Client: The site features a strand tyrosine alongside helices rich in hydrophobic and charged residues. The target is a bacterial type II toxin-antitoxin system toxin of the RelE/ParE family: MRVFKYRLFEKWAKKQGIIDDDLKKAVFEIENGLCDANLGGHVYKKRISRSGEGKRGAYRILYFMKQGDTIIFAHGFAKNEKDNISKTELEGFKIMAKAFLNLSPVQMNALIDNNTLIGLAND

The starting nanobody is: QLQLVESGGGLVQAGGSLRLSCTASGSTDLMGWFRQGPGKEREFVAYILLFIGRTYYADSVKGRFTISRDNAKNTLYLQMNSLKSEDTAVYYCAAFSDVDDTYSLVWGKGTRVTVSS

Backbone model:
Amino acid sequence: MRVFKYRLFEKWAKKQGIIDDDLKKAVFEIENGLCDANLGGHVYKKRISRSGEGKRGAYRILYFMKQGDTIIFAHGFAKNEKDNISKTELEGFKIMAKAFLNLSPVQMNALIDNNTLIGLAND
Amino acid sequence: QLQLVESGGGLVQAGGSLRLSCTASGSTDLMGWFRQGPGKEREFVAYILLFIGRTYYADSVKGRFTISRDNAKNTLYLQMNSLKSEDTAVYYCAAFSDVDDTYSLVWGKGTRVTVSS
Repeated sequence: MRVFKYRLFEKWAKKQGIIDDDLKKAVFEIENGLCDANLGGHVYKKRISRSGEGKRGAYRILYFMKQGDTIIFAHGFAKNEKDNISKTELEGFKIMAKAFLNLSPVQMNALIDNNTLIGLAND
Repeated sequence: QLQLVESGGGLVQAGGSLRLSCTASGSTDLMGWFRQGPGKEREFVAYILLFIGRTYYADSVKGRFTISRDNAKNTLYLQMNSLKSEDTAVYYCAAFSDVDDTYSLVWGKGTRVTVSS
């Protein structure tokens, strides 16, 4: 399965101190069928923990998934931020999921080359 | 900060055509059009993923509406052909933007389209 971070998610994750190893753990859980919610339109919500915080450091994220193919980490909520998404915001994320999950290989490579989509380190 | 300015709305007879414009004051990865008809919720119309030109349309407008852009003018267009009374709505330009390290929709003020029979 291919795994990417949307550029704005990467920016947010770095500010929170969330590293790619934390996201690799989340990928393992996702591949075993774990998520907090299926929001429809290939948009999913999940809790993740930052390394070294144990059970108290949970963050909430949105990811886009085409099962067996692609995961894109798309949006994150700060630790004290509401993680409820308005109807309008969710429609926007569903549009993003459609756009990013249906790219040809050439189109995908263009977004990787311009840093719109960023792979996980050491993979 | 990203700002969006729409223009091109007006009154048109059914079967006619109209072109909407949206000028963006900054960069974004994804832009599109939504609309809100009388007594209805805001609904998706079309989007474009700007760096590669990937487009998608709501089923209700496929074959009649075309989304495009002029990179030199940083302007998004919606060409609307074969207009129907049910296309009457306020049309909003929308983009996803990084505002204060959050990812949210940014909306224009809207432009009114009225299709008369």

Consultant: Every structure and effect here is a model's prediction, untested by experiment.

Client: What does R54->Y/D98->K do to the binder?

Consultant: It scores about level with the start, which remains the incumbent. Y54 gains packing on target L103 and Q107 and a hydrogen bond to N102's backbone, while position 98 loses its salt bridge to target K11. These may cancel out.

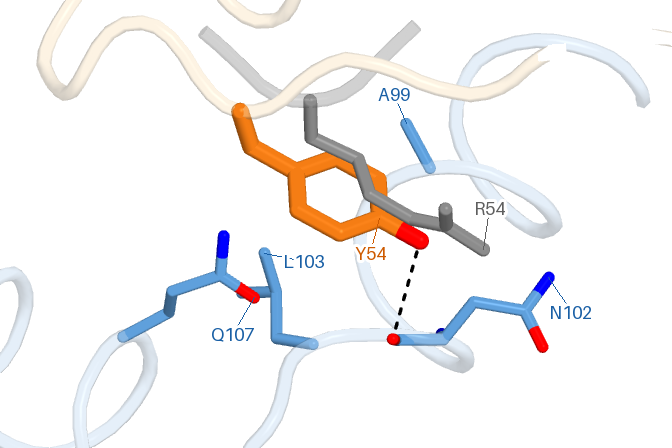
R54->Y, old side chain gray and new orange, with target A99, N102, L103 and Q107 in blue. Throughout, dashed lines are the polar contacts of just the one model drawn; the text goes by what most predictions agree on, which may be fewer bonds.

Client: And I52->V/D98->V?

Consultant: The predicted effect is neutral, so neither is kept. V52 retains target Q107 and adds L111; V98 still rests against target L8 but cannot pair with K11.

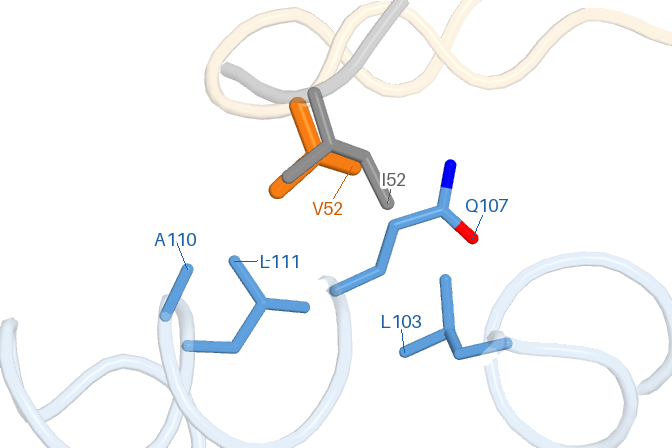
I52->V beside target Q107 and L111.

Client: What about Y47->L?

Consultant: It scores above the start and becomes the incumbent. Leucine keeps target I95 but gives up packing and a backbone hydrogen bond at A99. Binder L49 and Y56 take over those contacts, perhaps using the freed space.

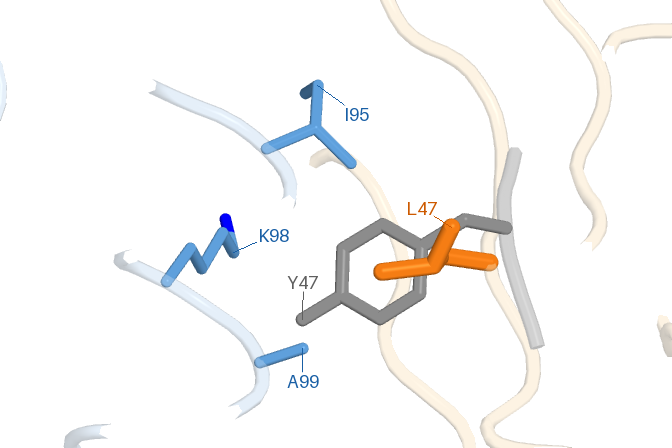
Y47->L near target I95, K98 and A99.

Client: D29->A/Y103->S?

Consultant: That falls far behind in the prediction, with no reliable placement on the target. D29's salt bridge to target R7 and hydrogen bond to Y6 are removed, along with the ring lying against target Y6, L8, F93 and M96. Either mutation could be responsible.

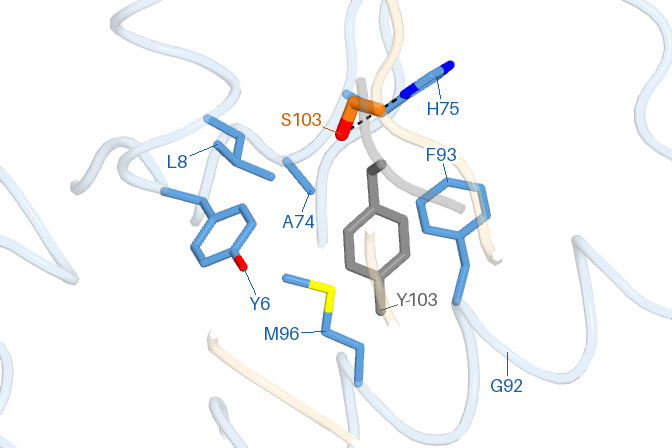
Y103->S among target Y6, L8, F93 and M96.

Client: How does L49->A/Y103->G fare?

Consultant: It scores below the incumbent. Alanine loses L49's packing against target A99 and F100, and glycine only grazes the surface Y103 covers. The binder shifts, and new contacts from its F34 and F51 apparently fail to compensate.

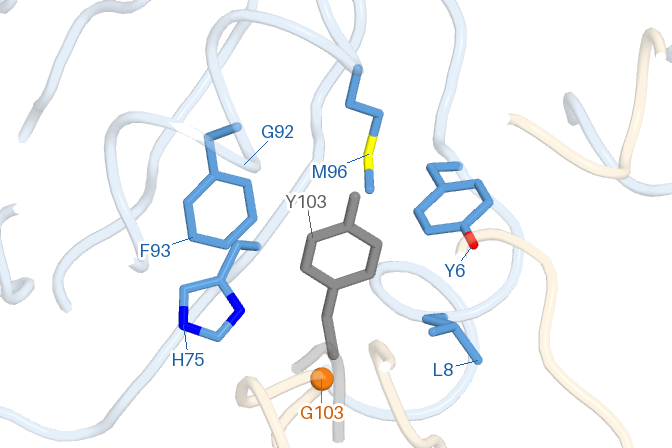
Y103->G with target Y6, L8, F93 and M96.

Client: And G53->D/R54->G/T102->S?

Consultant: The predicted effect is negative. Losing R54's hydrogen bond to target Q107 may contribute. Binder positions 53 and 102 make no lasting target contact before or after, so contacts cannot reveal their share.

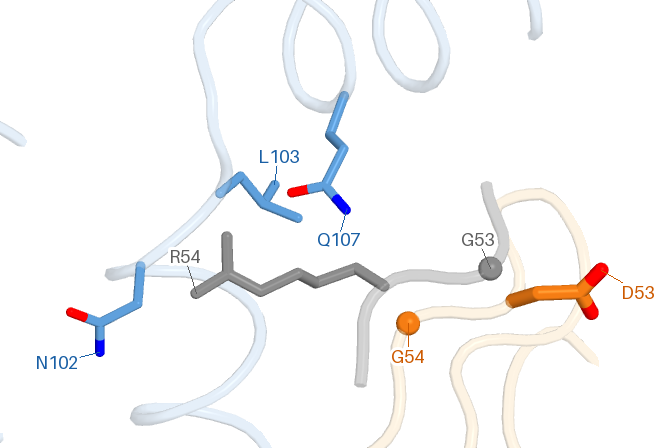
R54->G/G53->D near target N102, L103 and Q107.

Client: What happens with F96->L/L105->S?

Consultant: It is expected to hurt badly, and no dependable binding arrangement emerges. F96 lies against target G92, while L105 brushes T88 and G92. Glycine leaves a helix surface open to a flat ring, which leucine may cover less well.

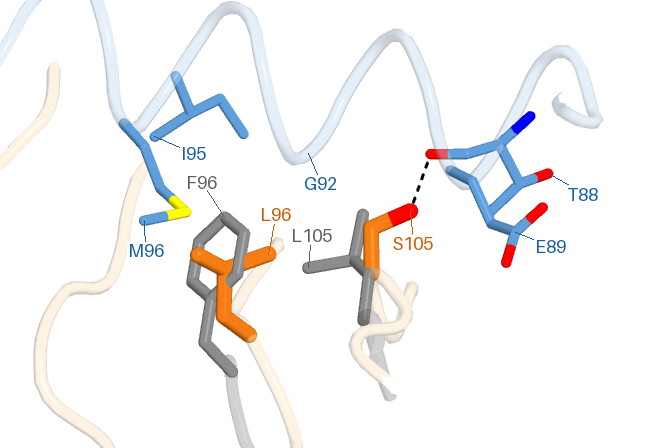
F96->L/L105->S facing target T88, E89 and G92.

Client: L30->V/F96->S/L105->Y?

Consultant: This trial scores far below the incumbent. V30 loses packing on target M96 and F100, and S96 trades target G92 for a hydrogen bond to Y6. Y105 reaches target M96, but seemingly cannot replace the lost hydrophobic contact.

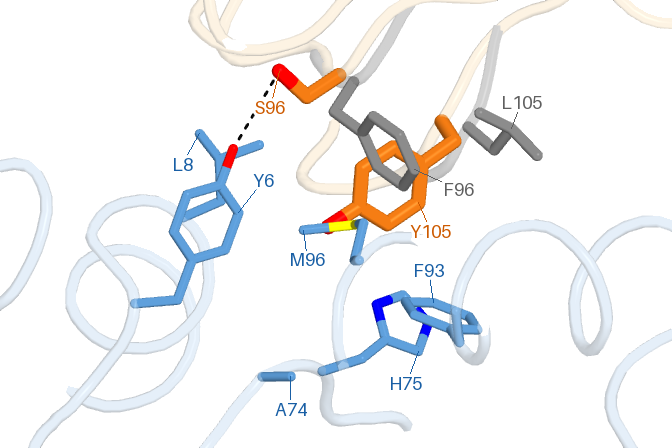
L105->Y/F96->S near target Y6, F93 and M96, with the old binder laid onto the new pose.

Client: What about L105->Q alone?

Consultant: It comes out about even and is not kept. Glutamine turns leucine's glancing contact into packing on target E89 and G92, plus a hydrogen bond to E89's backbone. The cost of stripping water from its amide may offset that.

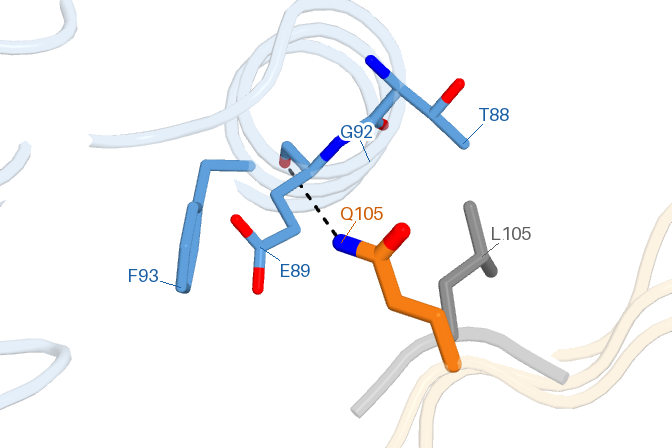
L105->Q beside target T88, E89 and G92.

Client: And F51->W?

Consultant: The predicted effect is strongly negative. Both rings lie against target N114, so the contacts leave this unexplained.

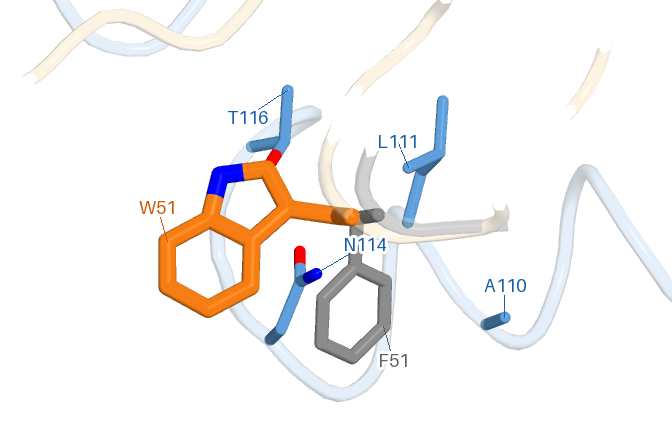
F51->W near target L111 and N114.

Client: How about I52->V/L105->Q?

Consultant: The pair comes out ahead in the prediction and becomes the incumbent, retaining L47. V52 adds target L111 to its Q107 contact, and Q105 bonds to the backbone of target E89. Binder F51 also gains target L111, and Y103 a hydrogen bond to target H75. Each mutation appears in an earlier neutral trial, so the benefit may depend on their combination.

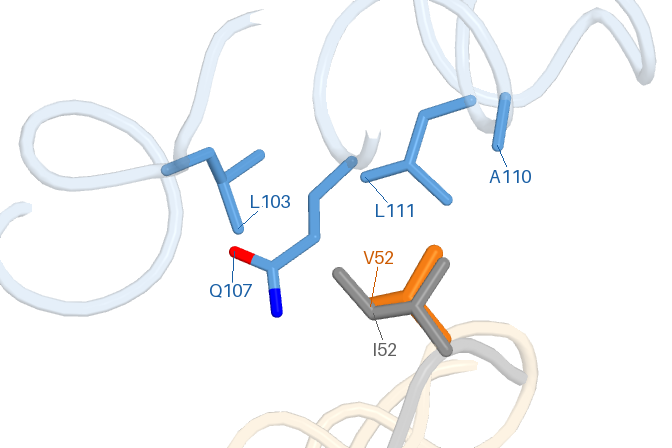
I52->V with target L103, Q107, A110 and L111.

Client: What does L49->A/Y103->G do in this background?

Consultant: It scores far below the incumbent. L49's packing on target A99, F100 and L103 all but disappears. So does Y103's network, including packing on target Y6, L8 and F93 and hydrogen bonds to A74 and H75. Both patches are probably left underfilled.

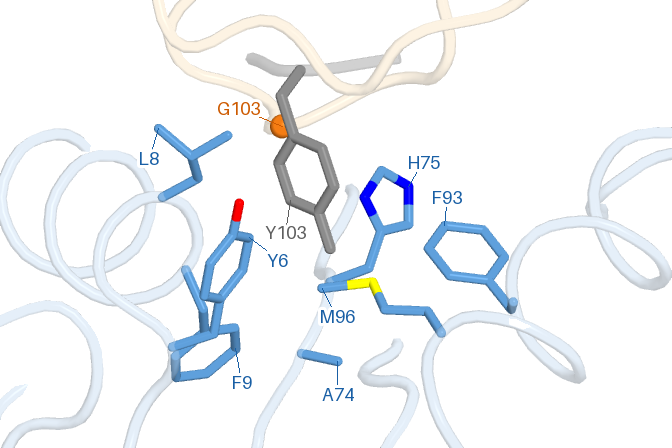
Y103->G among target Y6, L8, A74, H75 and F93.

Client: T102->S/Y103->S/Q105->E?

Consultant: That is expected to hurt greatly. S103 still hydrogen-bonds to target A74 and H75 but loses Y6 and F93. E105 drops the backbone bond to target E89 and sets like charges together, probably unfavorably. Binder position 102 stays marginal.

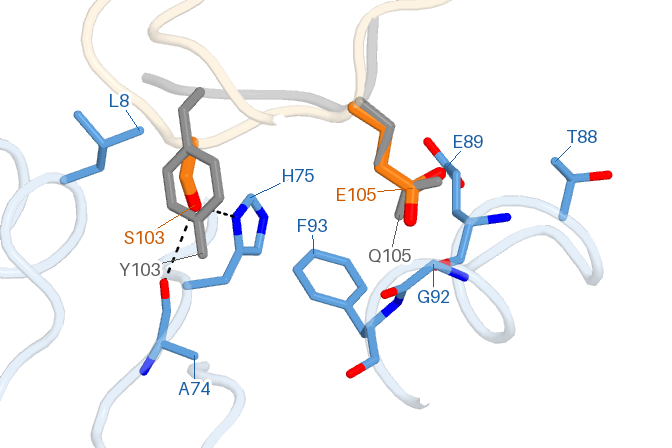
Y103->S/Q105->E near target A74, H75 and E89.

Client: And D29->Y/Q105->W?

Consultant: It lands far behind in the prediction. Y29 hydrogen-bonds to target R7 but forfeits the salt bridge and the bond to Y6. W105 lies against target G92 without bonding to E89. Both trade away polar pairings, and either could explain the drop.

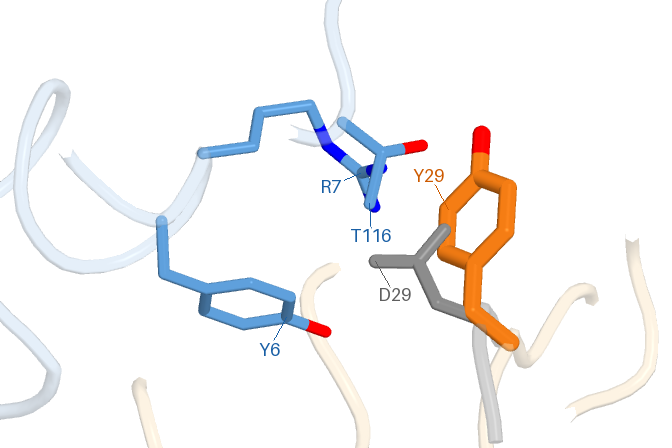
D29->Y beside target Y6, R7 and T116.

Client: What about L50->T/Y103->R/Q105->E?

Consultant: The predicted effect is sharply negative, and the binder's placement becomes uncertain. Arginine would bring charge into Y103's largely hydrophobic surroundings, and glutamate could repel target E89. Binder L50 has no stable target contact to lose.

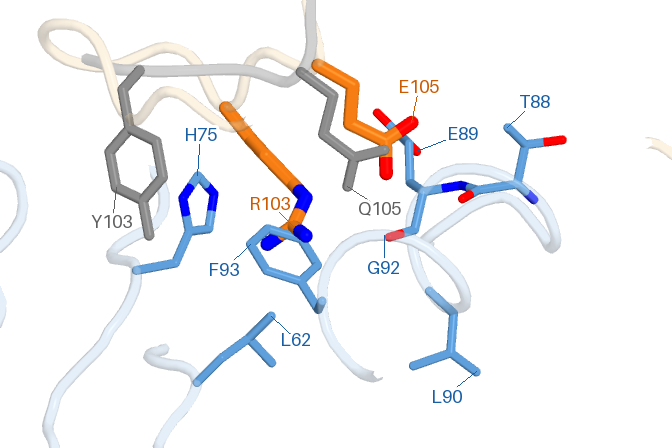
Y103->R/Q105->E near target H75, E89 and F93, with the variant laid onto the earlier pose.

Client: And L47->Y/L49->A/Y103->G?

Consultant: It scores above the incumbent and replaces it. A49 and G103 again shed most of their contacts, but Y47 spans target G92 as well as I95. The binder shifts, bringing its L30, F34 and F51 against target G92, T88 and A99, respectively. Only Y47 separates this from L49->A/Y103->G on the same incumbent, so tyrosine makes the difference here, perhaps by supporting the shifted pose.

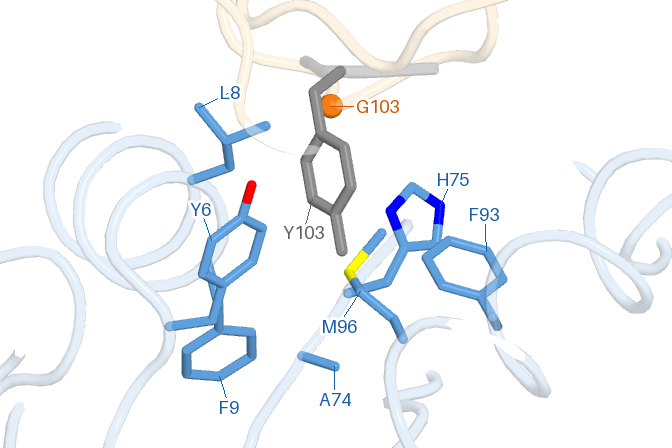
Y103->G with target Y6, L8, H75 and F93.

Client: Which design ranks best overall?

Consultant: That one, with a confidently predicted interface. It scores far above the start, differing by L49->A/I52->V/Y103->G/L105->Q: QLQLVESGGGLVQAGGSLRLSCTASGSTDLMGWFRQGPGKEREFVAYIALFVGRTYYADSVKGRFTISRDNAKNTLYLQMNSLKSEDTAVYYCAAFSDVDDTGSQVWGKGTRVTVSS

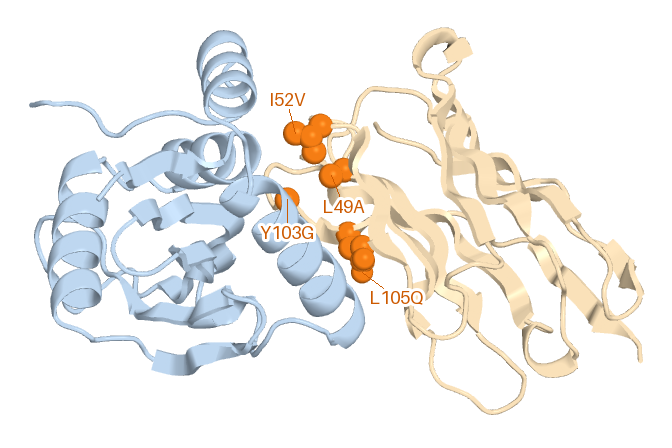
The final complex, target pale blue and binder pale orange, with side chains that differ from the start as orange spheres.

Client: So what does this target want from a binder?

Consultant: The predictions favor hydrophobic cover along its helices: binder L30 and F96 over target G92 and M96, F44 and Y47 on target I95, and F51 against target A99, F100 and L111. Around these, they favor binder D29 pairing with target Y6 and R7, acidic D98 and D101 facing the target's K11 and K15 patch, and a neutral amide at 105 bonding to the backbone of target T88 and E89, in combination with binder V52.

They disfavor tryptophan at binder position 51, and combinations that remove D29, shrink F96 or put glutamate at 105. Binder positions 47, 49 and 103 are best chosen together: leucine is preferred at 47 alongside L49 and Y103, but tyrosine alongside A49 and G103.